# Designing a minibinder for Brucella MsrB

The target is peptide methionine sulfoxide reductase MsrB from Brucella melitensis biotype 1.

Target sequence: MKYQKSAEAIAKLSAEQYRVTQENGTERPGTGEYLYNKEPGIYVDIVSGEPLFASSDKYESHCGWPSFTKPIERANVTELTDMSHGMVRTEVRSAHGDSHLGHVFPDGPVDRGGLRYCINSASLRFVPKDRMEAEGYGDYLDQVEG

Starting binder sequence: MSAREEFFELMKELWERYDATGNEEIFDVITYMWEPFSSPLFRSEYEENEEDRKKIEKAVRYMEEFLESQ

Structure prediction before any mutation:
């Protein structure tokens, strides 16, 4: 497997990154590192490095967390039902890193598929477009604006 | 008072209780309810969408009951 969860990757996580990815925490709304990031590039799993979202799919939902209309690679995300507080949510996790990412909702832009992937910045590492080839993400360059 | 107004009033109370107690269960409820409804609540058309209104009303009842249990 090209992407995997490793003890080294887990050991490098900050306390907040660990709480979010490993303990299903949610970062405080409005505080995430990538909430207002508008640079072209991709977002990869902070644990495994697997590509998860592209900047071209990011949009402003005003919810307080990074929002995306779709994953860059559907095989890299898994979905689970969450019923913790009396209403159903759909949790999204990375398939290879098994990181909690956030949730997906059916209230996204209708003209772009109607979905909102509401994702914790703490689960992600941003790879700018001009670093993608050097870091092995060149296959995704045509999915990034600019 | 509309369901939207009730939602925001309850969110304010939840945040005040969290600030006062540090109770992480309150934080979990805050984010659980905010995450699915924050985008619809800011849409000017939410009052005309009966399905969204019903979902927000359900969230309001949950938050009311939760606050009463605290």
């Amino acid at each position: 497997m090209k992407y995997q969860k490793s003890a080294e990757a887990i050991a490098k996580l900050s306390a907040e990154q660990y709480r979010v990815t490993q303990e299903n925490g949610t970062e405080r709304p409005g505080t995430g590192e990538y909430l207002y990031n508008k640079e072209p590039g991709i977002y990869v799993d902070i644990v495994s490095g697997e590509p998860l979202f592209a900047s071209s799919d990011k949009y402003e939902s005003h919810c307080g967390w990074p929002s995306f209309t779709k994953p860059i690679e559907r095989a890299n995300v898994t979905e689970l039902t969450d019923m913790s507080h009396g209403m159903v949510r759909t949790e999204v996790r990375s398939a290879h890193g098994d990181s909690h990412l956030g949730h997906v909702f059916p209230d996204g832009p209708v003209d772009r598929g109607g979905l909102r992937y509401c994702i914790n910045s703490a689960s992600l590492r941003f790879v700018p477009k001009d670093r993608m080839e050097a870091e092995g993400y060149g296959d995704y360059l045509d999915q990034v604006e600019g | 008072m509309s369901a939207r107004e009730e939602f925001f009033e309850l969110m304010k109370e939840l945040w005040e209780r969290y600030d006062a107690t540090g109770n992480e269960e309150i934080f979990d409820v805050i984010t659980y309810m905010w995450e699915p409804f924050s985008s619809p609540l800011f849409r000017s058309e939410y009052e005309e969408n009966e399905e969204d209104r019903k979902k927000i009303e359900k969230a309001v009842r949950y938050m009311e009951e939760f606050l009463e249990s605290q």

All structures and binding changes described here are computational predictions, untested by experiment.

## Around the target's H85 and M87

Trial 1. What does K55V do in the binder's third helix, where the lysine only grazes target M87?

Result: Predicted binding is reduced, so K55 stays. Valine makes no lasting target contact, and binder Y32 loses hydrogen bonds to the backbone of target D82 and S84. The lysine may support this region indirectly.

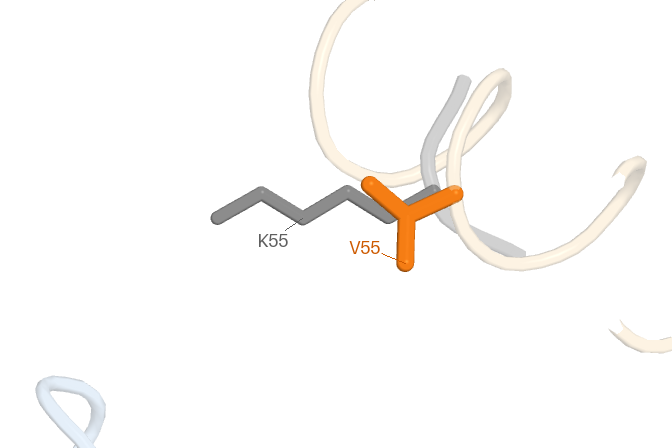
K55V, with the old side chain gray and the new one orange; target residues, blue in close-ups, are too distant to appear here. Each close-up shows one of several predicted models, with close polar atoms joined by dashes; the text goes by what most predictions agree on, which may be fewer bonds.

Trial 2. Binder D28, in the second helix, brushes target H85. What happens when D28N removes its charge?

Result: The variant is predicted to bind more weakly and is dropped. Asparagine brushes the same histidine. Contacts shift elsewhere, including lost packing between binder T31 and target W65, but offer no clear explanation.

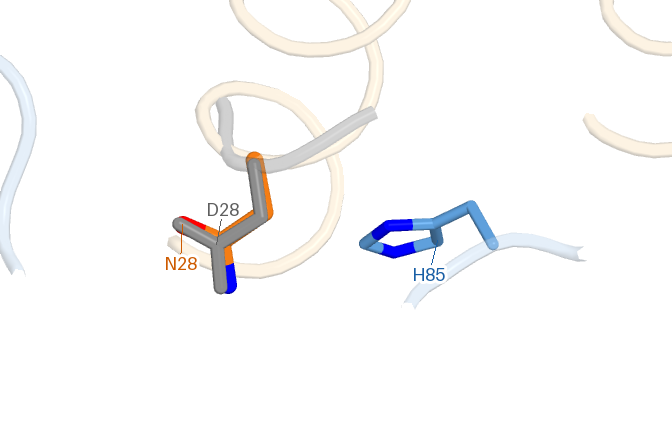
D28N beside target H85.

Trial 3. Binder M33 rests against target M87. How does shortening it with M33A affect the complex?

Result: The predicted loss is large, and M33 stays. No reliable bound arrangement emerges, suggesting that this position needs more bulk than alanine offers against the target's methionine.

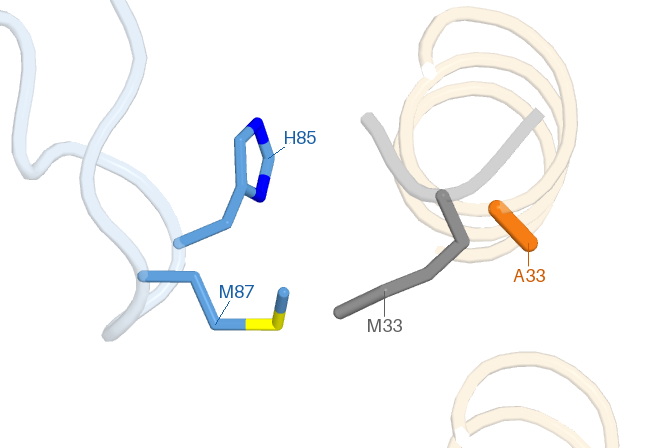
M33A with target H85 and M87.

## From the target's H62 to F105

Trial 4. Binder F42 lies just within reach of target H62. What comes of the more polar ring in F42H?

Result: Predicted binding is improved, making this the best design so far. The histidine's own contact remains faint, but binder S39 now packs against target S61 and hydrogen-bonds to its backbone. A polar side chain may help the helix settle beside this loop.

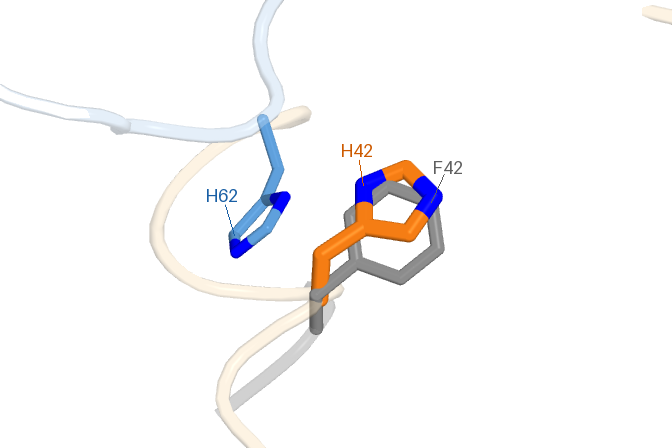
F42H beside target H62.

Trial 5. Binder W34 lies against target P29 and W65 and hydrogen-bonds to the backbone of C63, while binder P36 meets target F105. What do W34H and P36I do together?

Result: Predicted binding is essentially unchanged, and neither is kept. Both new residues retain the packing partners, although histidine lacks the hydrogen bond. Gains elsewhere, such as a hydrogen bond from binder D28 to target H85, may offset the losses.

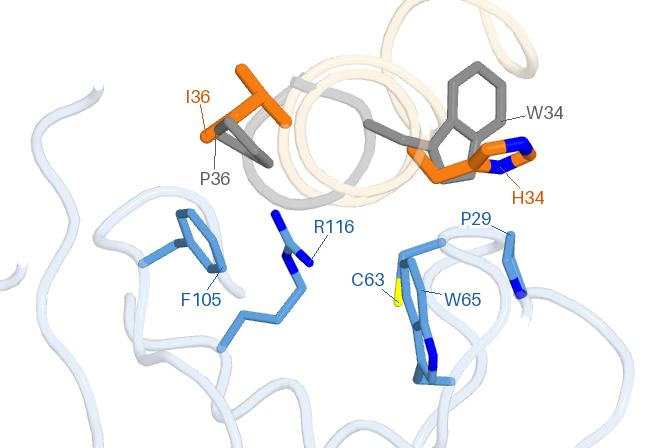
W34H and P36I with target P29, C63, W65, F105 and R116.

Trial 6. What if P36G removes the proline ring that sits against target F105?

Result: There is a slight predicted gain, and G36 is carried forward. Glycine only skims target R89, F105, D107 and R116, while the backbone of binder Y32 gains a hydrogen bond to target R89. Having no side chain here may let the helix adjust its fit.

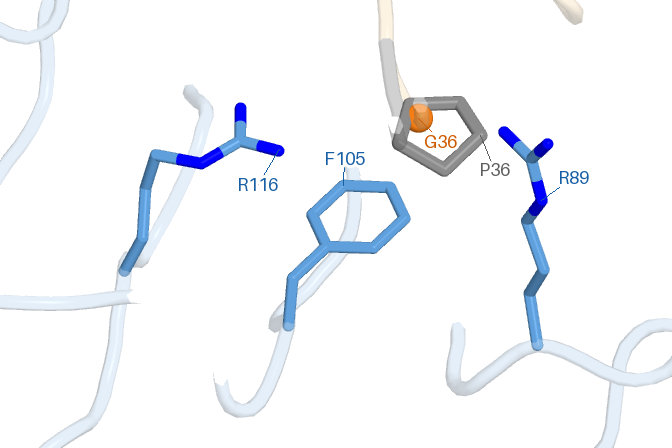
P36G with target R89, F105 and R116.

## The patch at the target's R28 and P29

Trial 7. In the binder's first helix, W15 covers target R28 and P29. How does the small, acidic side chain of W15D fare?

Result: It is expected to reduce affinity sharply, so W15 stays. Aspartate hardly reaches target R28, and the binder shifts position. A new salt bridge from binder D19 to that arginine apparently cannot replace the broad aromatic surface.

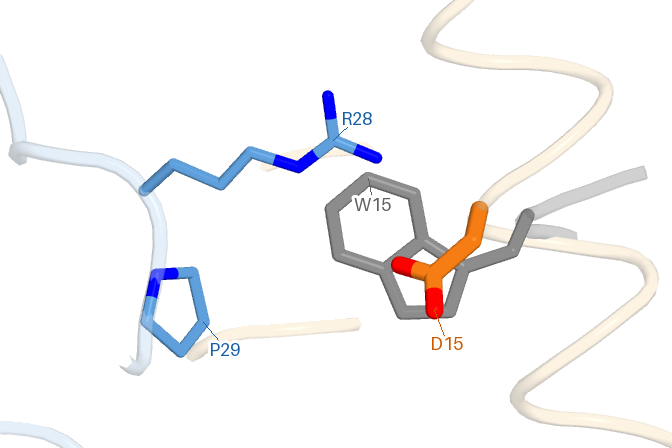
W15D with target R28 and P29.

## Along the binder's second helix

Trial 8. Binder M33 contacts target M87. Binder S39 meets target S61 and R116, hydrogen-bonding to the former's backbone, and binder loop residue S44 has no persistent partner. What follows from combining M33Y, S39D and S44P?

Result: Predicted binding stays about level, and the set is not adopted. Tyrosine keeps the packing and hydrogen-bonds to the backbone of target H85, while proline grazes target H62. Aspartate forms hydrogen bonds with target H62 and a salt bridge with R116, but approaches the target's negatively charged D107. Attraction and repulsion may cancel.

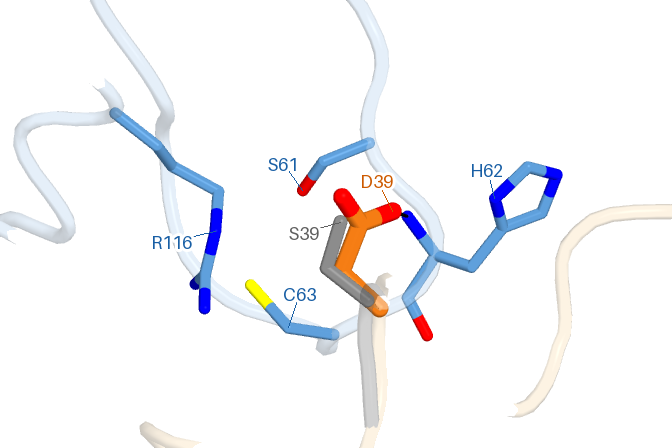
S39D with target S61, H62, C63 and R116.

Trial 9. Binder E35 nestles among target W65, H103, F105 and C118, hydrogen-bonding to H103 and, through its own backbone, to target R116. Binder M33 still meets target M87, and binder S39 target S61 and R116. What do M33S, E35L and S39L do?

Result: Together they are predicted to destabilize the complex severely and are discarded. The binder cannot be placed reliably. Leucine cannot reproduce the old side-chain hydrogen bonds, and serine shortens position 33 much as alanine does, so any of these replacements could contribute.

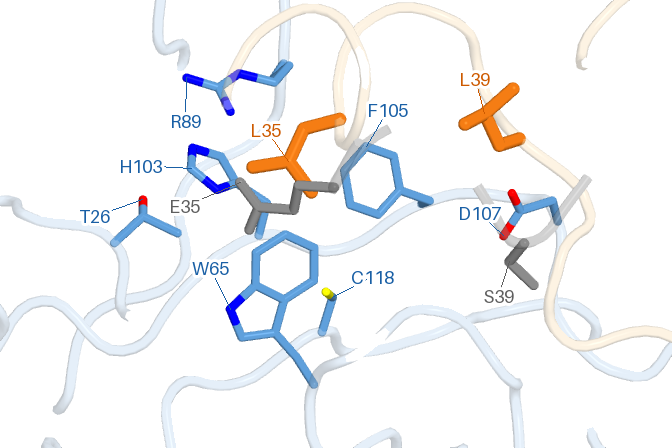
E35L and S39L with target T26, W65, R89, H103, F105, D107 and C118.

Trial 10. What does S39D do alone, replacing the serine that touches target S61 and R116?

Result: Predicted binding is greatly reduced, and S39 stays. Aspartate now makes only glancing contact with target S61, H62 and D107, without the salt bridge of trial 8. Its charge may be poorly accommodated near that acidic residue unless other replacements compensate.

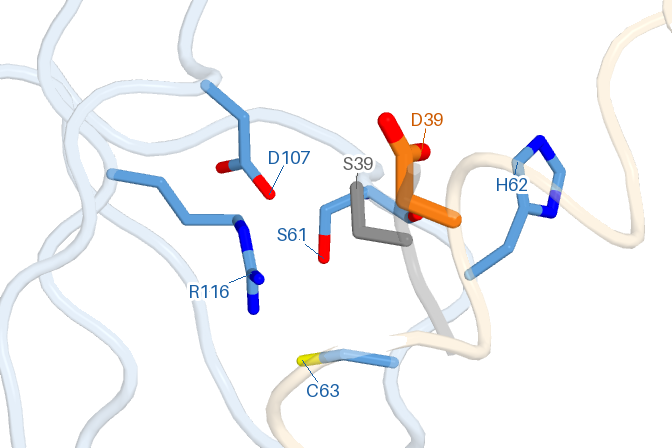
S39D with target S61, H62, C63, D107 and R116.

Trial 11. Binder T31 touches target T26 and W65. Binder Y32 lies against target S84, H85, M87 and R89, with hydrogen bonds to all but the histidine, while binder E50, in the third helix, has no regular partner. How do T31I, Y32V and E50P fare together?

Result: The combination is predicted to bind more tightly and becomes the best design so far. Isoleucine keeps threonine's partners, valine packs against target H85, M87 and R89 without the hydrogen bonds, and proline stays off the interface. Binder D28 gains packing against target H85. A better nonpolar fit is plausible, but no single replacement can be credited.

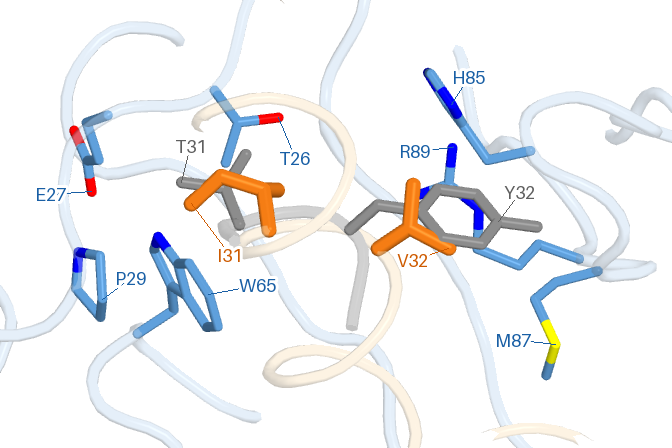
T31I and Y32V with target T26, E27, P29, W65, H85, M87 and R89.

Trial 12. Binder R17, in the first helix, makes no sustained target contact, while binder M33 leans on target M87. What about R17L with M33Y?

Result: The pair is expected to enhance affinity slightly, and both are kept. Leucine remains off the interface. Tyrosine preserves the packing and adds a hydrogen bond to the backbone of target H85, a possible source of the gain, though it is not tested alone.

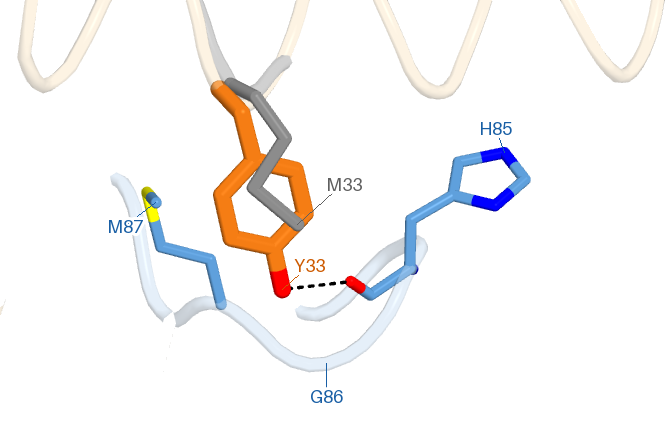
M33Y with target H85, G86 and M87.

## Beside the target's H62 and D107

Trial 13. Binder H42 now packs against target H62. What happens when H42F restores the original phenylalanine?

Result: A large predicted loss follows, with no dependable bound structure, so H42 stays. As in trial 4, polarity seems useful here. The starting design does dock with phenylalanine, so the intervening replacements may have made this position more sensitive.

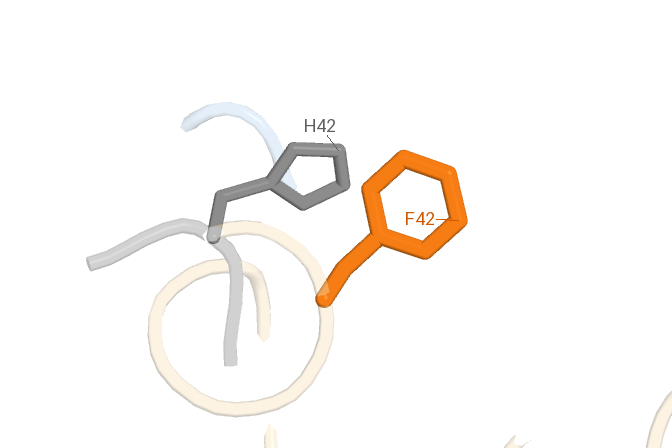
H42F, with the previous binder overlaid on the new pose and no target residue near enough to show.

Trial 14. Binder P40 sits against target D107. What does the positive charge of P40R bring?

Result: Predicted affinity hardly moves, and P40 remains. Arginine only brushes target P106 and D107 and forms no salt bridge, which may explain why the opposite charge adds little.

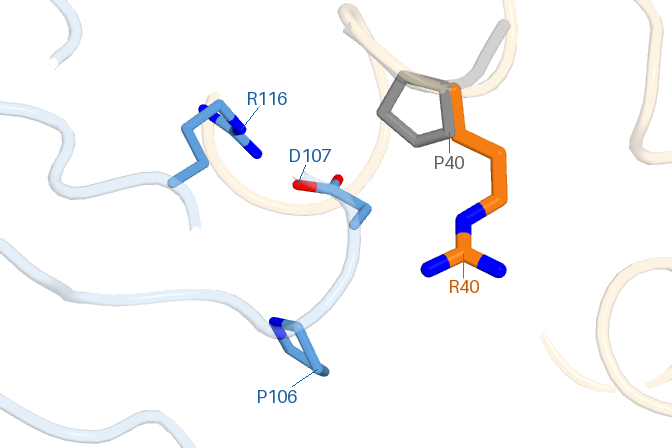
P40R with target P106, D107 and R116.

Trial 15. What if H42K swaps the ring resting on target H62 for a flexible, charged chain?

Result: Predicted binding is about the same, so H42 is retained. Lysine keeps the packing and hydrogen-bonds to the backbone of target H62, while binder S38 loses its packing against target C63. This fits a preference for polarity more than for a ring.

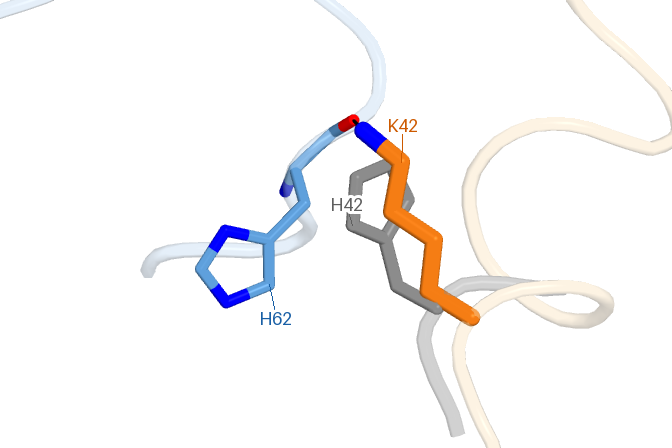
H42K beside target H62.

## The whole interface

The best design overall comes from trial 12 and carries R17L, T31I, Y32V, M33Y, P36G, F42H and E50P. It is predicted to bind far more tightly than the start, with a confidently modelled interface.

Final binder sequence: MSAREEFFELMKELWELYDATGNEEIFDVIIVYWEGFSSPLHRSEYEENPEDRKKIEKAVRYMEEFLESQ

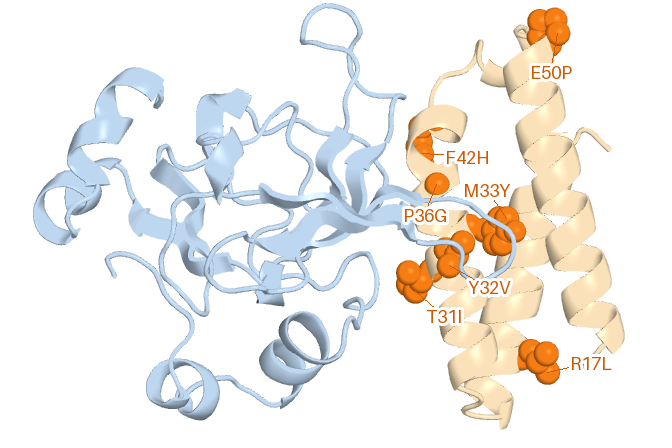
The final complex, with the target pale blue, the binder pale orange and side chains that differ from the start as orange spheres.

The predictions favor an interface carried by the binder's second helix, supported by a broad aromatic at position 15 against target R28 and P29. Centrally, binder W34 packs against target P29 and W65, while binder E35 forms a salt bridge with target R89 and a hydrogen bond with H103. Neither binder residue is tested alone.

The favored binder has nonpolar I31 and V32, introduced together, and a large side chain at 33, methionine or tyrosine, against target M87. Glycine has a slight edge at 36. Beside target S61 and H62, the predictions prefer neutral serine at binder position 39 and histidine or lysine at 42.

They argue against K55V and D28N, and most strongly against aspartate at 15, a very small residue at 33, aspartate introduced alone at 39, and a return to phenylalanine at 42.